Interviewer: The surface this antibody Fv covers is a set of helices and connecting loops on a Sel1 repeat family protein from Burkholderiaceae.

The target reads: MNRTETRVLVKRVAQCRDPQAALSLYEHSIAAGHKRIALLRYMDARDLSVPMTQRHHAYACAVANALSDREMEAVARQALKRSRDRQAPPGNANGP

The starting design reads: VH: EVQLQESGPSLVKPSQTLSLTCSVTGDSVTNYPLSWIRKFPGNKLEYMGYIDYEGDTYYHPSLKSRISITRDTSKNQYYLQLNSVTTEDTATYYCASDDLEVWGAGTTVTVSS VL: DIVLTQSPATLSVTPGDSVSLSCRASQSRKFFLHWYQQKSHESPRLLIKYFLGLISGIPSRFSGSGSGTDFTLSINSVETEDFGMYFCQQSREEPFTFGGGTKLEIK

In silico complex, binder last:
């Protein structure tokens, strides 16, 4: 997966709440050996009710075992922010 | 929306096999990853196991010798079998999504002579 | 197995009180710690995922926090609909486990 394909999928997750795009991004991160971003993508996929396999859960747990409590809190807060941003109405006229 | 509904016997005799069905309905339910959970008298919850999108299963180690979770993808039905039950298997049994966000209504099973 | 210890076992409060429910994990489960509510004759309801992530449709008076192995569910100004059982659950390590629960009841 190249950077252009990745950017398209990122927009589909953020703008369309596309569960297949979220899964594709997570699987790409697993294949690339990503750590923090993989965990974020796992949480995005779970938030969008993506069906998961044992392999998907195992990778996320392995990453979590390697992170400190502070890093885990930062990832969780970032995932929550992304989840709230996905739920916001399109075109918030009163945004900053 | 996904809906889950458990069904099966409310009474099973010791040493018999407990067999429950979870029926899954709604949008996008093909190969739905599904978990089984039970609640004992006294409000203790136990995660029993799951079947994932690819059909691979996980079982709680204390149950691994007697539990089977299977599915019929043409019916969107999922089956729990628990062999050689004892009175300690008396519980309310739930099916739920693998992330435990969607739950069935639960079915109470009593194991008694 | 990861043990989750919830305290107190029963918490008696008057509507309008603010309360905190405790869950202590035998190992850190911060990212994979979740909170459920179960009212009488109902199925469990997910309130908070990933220890601080409020589920859509859950009132904002519910919040979660955690430090090390200690996790807290807070209810700011309890309402009559909030009485029931509350469970924490970890999904970091199989077998996944639940806490023993806290019963929130009217004083």
């Amino acid at each position: 997966m190249n950077r252009t394909e990745t950017r398209v999928l990122v927009k589909r997750v953020a703008q369309c709440r596309d569960p297949q795009a979220a899964l594709s991004l997570y699987e790409h991160s697993i294949a690339a050996g990503h750590k923090r971003i993989a965990l974020l993508r796992y949480m995005d996929a779970r938030d969008l009710s993506v069906p998961m396999t044992q392999r998907h859960h195992a990778y996320a747990c392995a990453v979590a075992n390697a992170l400190s409590d502070r890093e885990m809190e930062a990832v969780a807060r970032q995932a929550l922010k992304r989840s709230r941003d996905r739920q916001a109405p399109p075109g918030n006229a009163n945004g900053p | 929306e996904v809906q889950l509904q458990e069904s099966g016997p409310s009474l099973v005799k010791p040493s018999q096999t407990l067999s429950l069905t979870c029926s899954v309905t709604g949008d996008s339910v093909t190969n739905y990853p599904l978990s089984w959970i039970r609640k004992f008298p006294g409000n203790k919850l136990e995660y029993m196991g799951y079947i994932d999108y690819e059909g691979d299963t996980y079982y709680h180690p204390s149950l691994k010798s007697r539990i089977s979770i299977t599915r019929d993808t043409s019916k969107n039905q999922y089956y729990l079998q628990l062999n050689s039950v004892t009175t300690e298997d008396t519980a309310t049994y739930y099916c739920a999504s693998d992330d435990l966000e969607v739950w069935g209504a639960g079915t109470t099973v009593t194991v008694s002579s | 197995d990861i043990v989750l210890t919830q305290s107190p076992a029963t918490l008696s409060v008057t509507p309008g009180d603010s309360v905190s429910l405790s869950c202590r994990a035998s190992q850190s489960r911060k990212f994979f710690l979740h909170w459920y509510q179960q009212k009488s004759h109902e199925s469990p309801r997910l309130l908070i995922k990933y220890f601080l992530g409020l589920i859509s449709g859950i009132p904002s008076r519910f919040s979660g926090s955690g430090s090390g192995t200690d996790f807290t569910l807070s209810i700011n100004s309890v309402e009559t609909e909030d009485f029931g059982m509350y469970f924490c659950q970890q999904s970091r390590e199989e077998p996944f486990t639940f806490g023993g629960g806290t019963k929130l009841e009217i004083k």

How do they meet?

Designer: Every structure here, like every gain, loss or tie, is computed rather than measured. Antibody residues carry H: or L: and are numbered sequentially along each chain; target residues have no prefix. The heavy chain covers Pro51, Thr53 and Gln54, while light-chain aromatic rings lie against the helices.

Interviewer: Would aspartate in place of L:Ser91 bind less well than the start?

Designer: No, it is predicted to bind better, and becomes the working design. This CDR-L3 serine only grazes Cys61, whereas aspartate forms a salt bridge with Arg46. H:Asp98 loses its own bridge to that arginine.

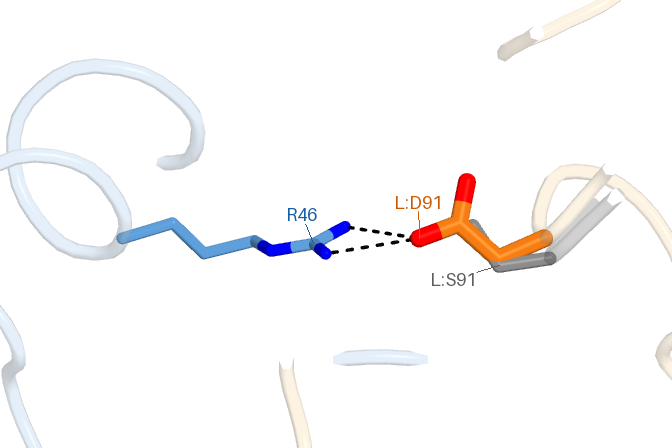
Aspartate (orange) in place of L:Ser91 (gray), with the target's Arg46 (blue). In every panel, a dashed line is a polar contact in that particular model; only those that persist from model to model count as bonds in the text.

Interviewer: Good or bad for binding: tryptophan in place of H:Leu34, alanine in place of L:Phe51 and methionine in place of L:Arg92?

Designer: Bad, by prediction. L:Arg92 hydrogen-bonds to Asn65 and the Ala64 backbone, while the other two make little or no contact. Losing those bonds may matter, but the variant cannot be placed reliably.

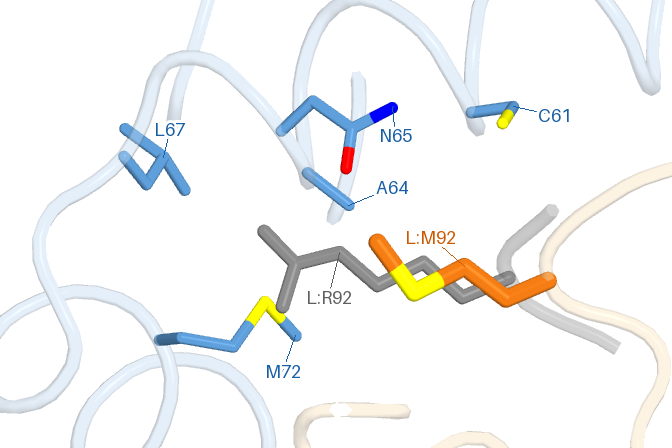
Methionine in place of L:Arg92, with Ala64, Asn65 and Met72.

Interviewer: How does the bound state respond to tryptophan in place of H:Tyr53, proline in place of L:Lys30, and leucines in place of L:Arg29 and L:Tyr50?

Designer: It is greatly destabilised in the model, with no dependable pose. H:Tyr53 rests on Pro51 and L:Tyr50 on Met43, so packing may suffer on both chains, though no single mutation can be blamed.

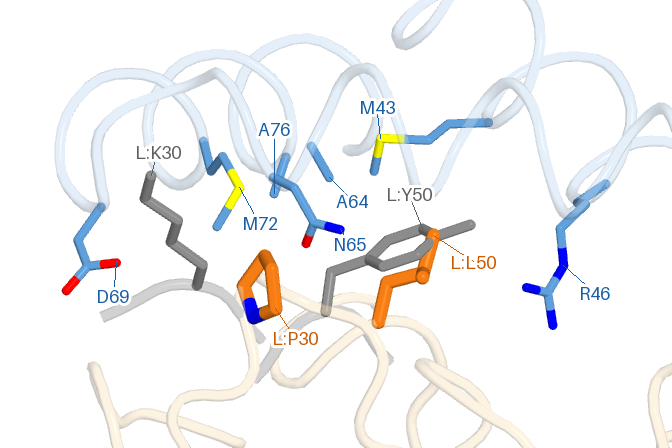
Proline in place of L:Lys30 and leucine in place of L:Tyr50, with Met43 and Asp69.

Interviewer: Would asparagine in place of H:Asp52 bind less well?

Designer: Yes, far less well, the prediction says. This CDR-H2 aspartate sits against Thr53 and hydrogen-bonds to the Gln54 backbone. A neutral amide may accept that bond less strongly, although its placement is uncertain.

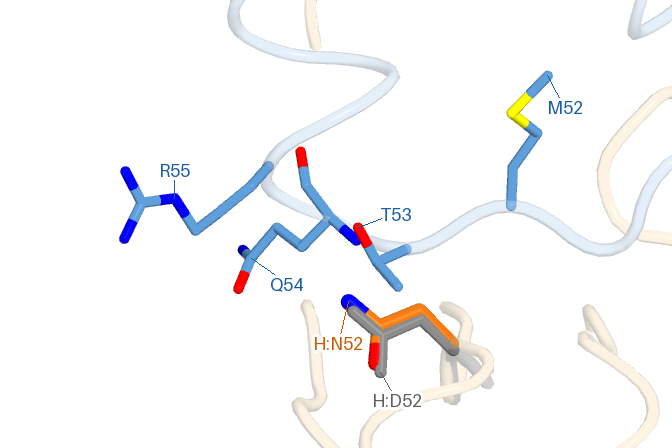
Asparagine in place of H:Asp52, overlaid on the earlier pose beside Thr53 and Gln54.

Interviewer: Is methionine in place of L:Lys49 good or bad?

Designer: Very bad for predicted binding. This framework lysine only brushes Leu80 in the working design, and the variant has no clear pose, so the contacts don't explain it.

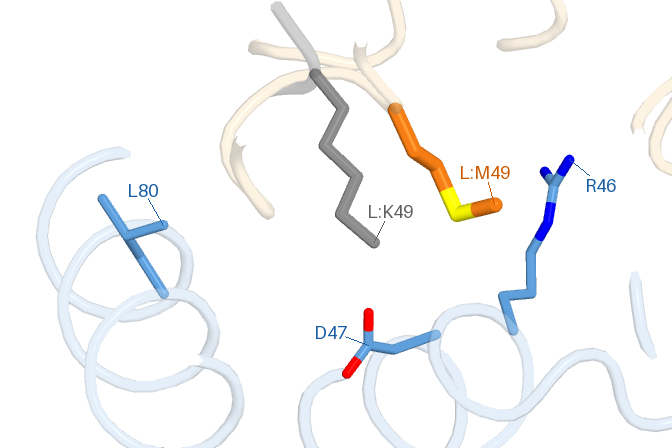
Methionine in place of L:Lys49, with Arg46, Asp47 and Leu80.

Interviewer: What is the impact of serine in place of H:Tyr50, proline in place of H:Tyr53, aspartate in place of H:Glu54 and isoleucine in place of L:Tyr50?

Designer: The modelled complex is strongly destabilised and its arrangement uncertain. The original residues lie against Gln54, Pro51, Thr53 and Met43, respectively. Removing three rings together probably strips away too much packing.

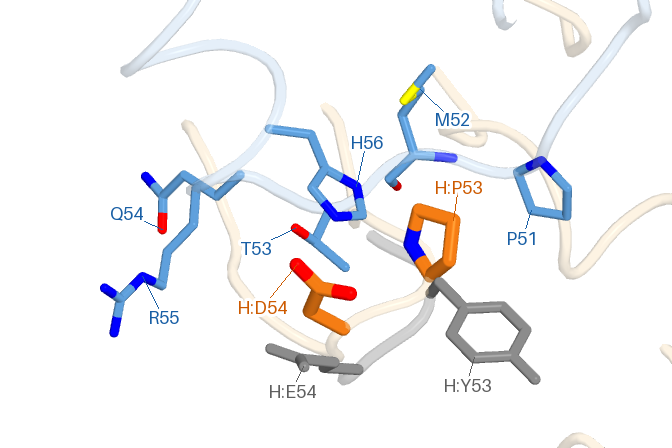
Proline in place of H:Tyr53 and aspartate in place of H:Glu54, overlaid on the earlier pose beside Pro51 and Thr53.

Interviewer: Would asparagine in place of H:Asp98 weaken binding?

Designer: No, predicted binding is far better, and the mutation is kept. This CDR-H3 position trades a hydrogen bond to the Met52 backbone for bonds to Arg46 and the Ser49 backbone. With L:Asp91 having taken over the Arg46 salt bridge, an amide that both donates and accepts bonds plausibly fits better than another charge.

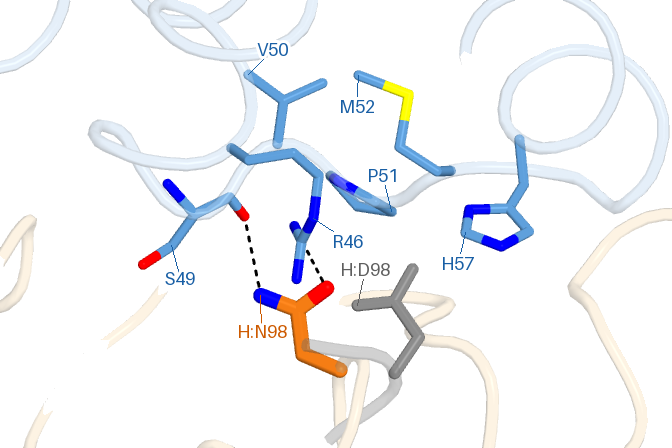
Asparagine in place of H:Asp98, with Arg46, Ser49 and Met52.

Interviewer: Good or bad: asparagine in place of H:Pro33?

Designer: Bad, as computed. This CDR-H1 position exchanges packing against Pro51 for a hydrogen bond to the Met52 backbone. H:Tyr32 also leaves Pro51, so the new bond may not repay the lost packing.

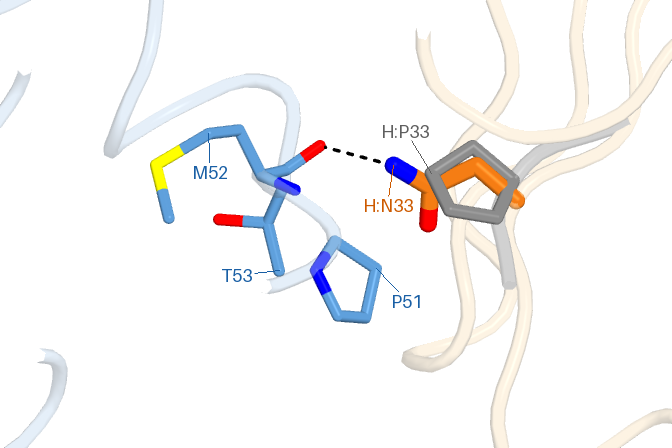
Asparagine in place of H:Pro33, with Pro51 and Met52.

Interviewer: What does methionine in place of L:Arg92 do alone?

Designer: It destabilises the predicted complex. Methionine keeps contact with Cys61 and Asn65 and adds Ala64, but gives up the Asn65 hydrogen bond. H:Asn98 loses backbone hydrogen bonds too, suggesting that polar losses outweigh the extra packing.

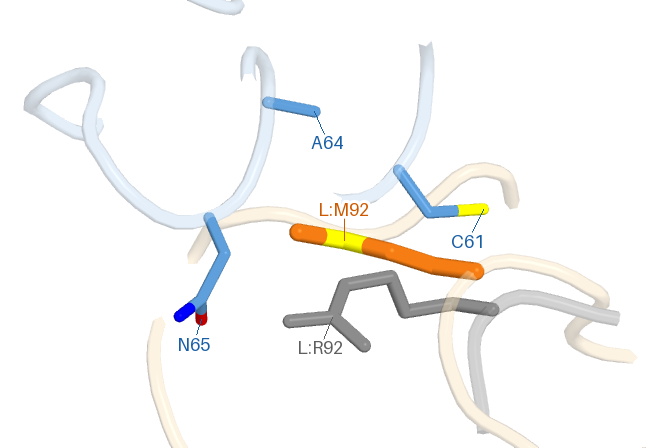
Methionine in place of L:Arg92, with Cys61, Ala64 and Asn65.

Interviewer: Would binding fall with leucine in place of H:Tyr32, lysine in place of H:Glu54, glycine in place of H:Thr57 and histidine in place of L:Gly53?

Designer: Yes, it is expected to fall sharply, and no trustworthy pose emerges. The original heavy-chain residues touch Pro51, Thr53 and Gln54, and the glycine skims Leu80. Disturbing that heavy-chain patch is one possible cause.

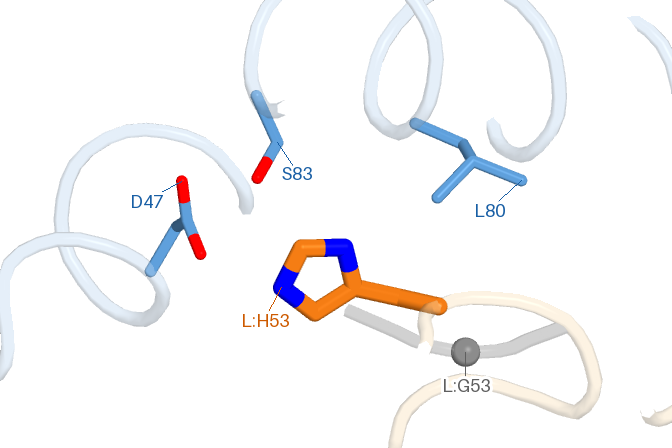
Histidine in place of L:Gly53, overlaid on the earlier pose beside Asp47, Leu80 and Ser83.

Interviewer: Good or bad: asparagines in place of H:Tyr32 and H:Pro33, glycine in place of H:Asp99 and methionine in place of L:Arg92?

Designer: Good, by prediction, and all four join the working design. Both CDR-H1 positions release Pro51, H:Asn33 bonds to the Met52 backbone, glycine gives up a salt bridge with Arg46, and methionine adds Ala64. These contacts don't readily explain the gain. Two of the mutations hurt alone, so their effect appears to depend on context.

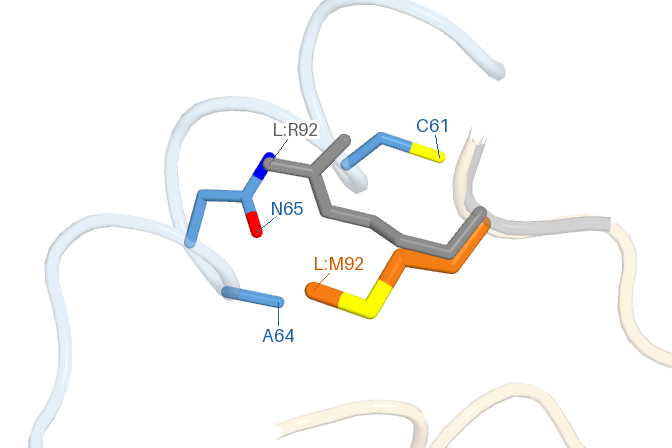
Methionine in place of L:Arg92, beside Cys61, Ala64 and Asn65.

Interviewer: How does phenylalanine in place of L:Leu54 affect the bound state?

Designer: Its computed stability is about the same, so leucine stays. Leucine has no steady contact, while the ring reaches from CDR-L2 to Met43, Ala79 and Leu80. More contact need not mean improvement.

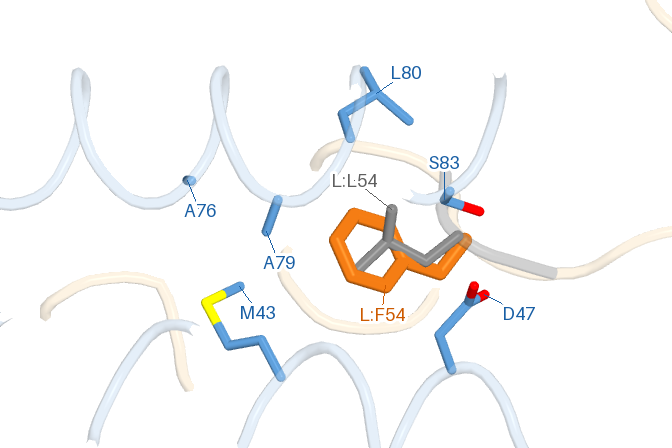
Phenylalanine in place of L:Leu54, with Met43, Ala79 and Leu80.

Interviewer: Would valines in place of H:Leu100 and L:Phe51, with isoleucine in place of L:Gly53, bind less well?

Designer: No, better in the model, and all three carry forward. Isoleucine settles against Leu80, the phenylalanine's contact with Ala76 disappears, and neither valine steadily touches the target. The hydrophobic pairing with Leu80 may help, but this round doesn't isolate it.

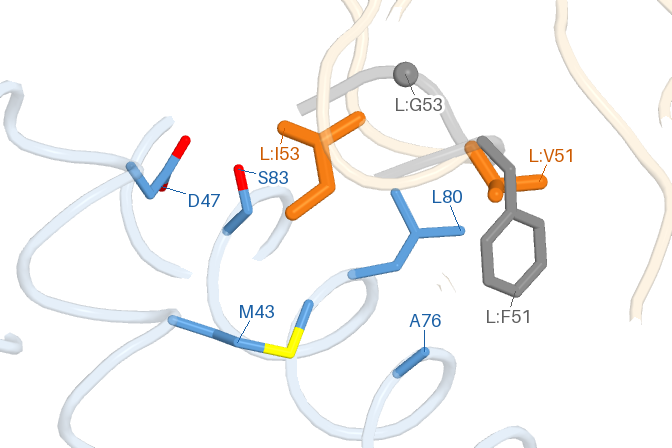
Isoleucine in place of L:Gly53 and valine in place of L:Phe51, with Ala76 and Leu80.

Interviewer: Good or bad: asparagine in place of H:Glu54, and glutamines in place of H:Asp56, H:Asn98 and L:Phe32?

Designer: Very bad for predicted binding, leaving the pose unresolved. L:Phe32 nestles among Leu39, Tyr42, His57, Ala60, Cys61 and Ala64, a largely nonpolar patch that probably suits glutamine poorly. The round also removes the charge pairing H:Glu54 with Arg55, so the cause may be shared.

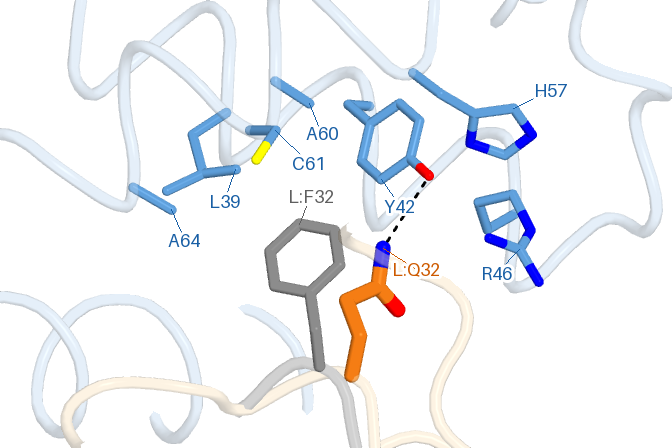
Glutamine in place of L:Phe32, with Leu39, Tyr42, His57 and Cys61.

Interviewer: What is the impact of arginine in place of H:Tyr53?

Designer: Predicted stability is essentially unaltered, so tyrosine stays. Arginine keeps the packing against Pro51 and Thr53, perhaps through its long aliphatic stem, and adds a hydrogen bond to the Pro51 backbone without evident benefit.

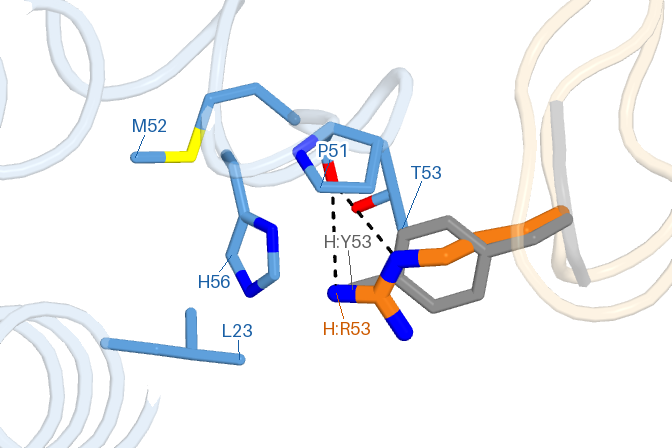
Arginine in place of H:Tyr53, with Pro51 and Thr53.

Interviewer: Which design comes out best?

Designer: The working design from round thirteen, predicted to bind far better than the start. It carries H:Asn32, H:Asn33, H:Asn98, H:Gly99, H:Val100, L:Val51, L:Ile53, L:Asp91 and L:Met92.

Its sequence is: VH: EVQLQESGPSLVKPSQTLSLTCSVTGDSVTNNNLSWIRKFPGNKLEYMGYIDYEGDTYYHPSLKSRISITRDTSKNQYYLQLNSVTTEDTATYYCASNGVEVWGAGTTVTVSS VL: DIVLTQSPATLSVTPGDSVSLSCRASQSRKFFLHWYQQKSHESPRLLIKYVLILISGIPSRFSGSGSGTDFTLSINSVETEDFGMYFCQQDMEEPFTFGGGTKLEIK

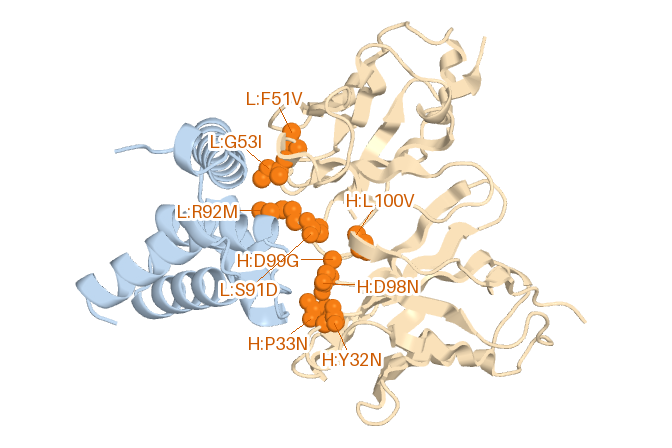
The final complex, with the target pale blue, the binder pale orange and the changed side chains as orange spheres.

Interviewer: What does this target want from a binder?

Designer: The predictions favor aspartate at L:91 and then neutral asparagine at H:98, both near Arg46. They favor keeping H:Asp52 against the Gln54 backbone and L:Lys49 in the framework. Each of these is supported by a single mutation.

Less directly, they favor aromatic rings at L:32 and L:50 against the helices, a hydrophobic side chain at L:53 beside Leu80, and glutamate at H:54 facing Arg55. At H:53, either tyrosine or arginine can cover Pro51. They discourage removing several interface rings together, or introducing H:Asn33 or L:Met92 alone, even though both appear in the best combination.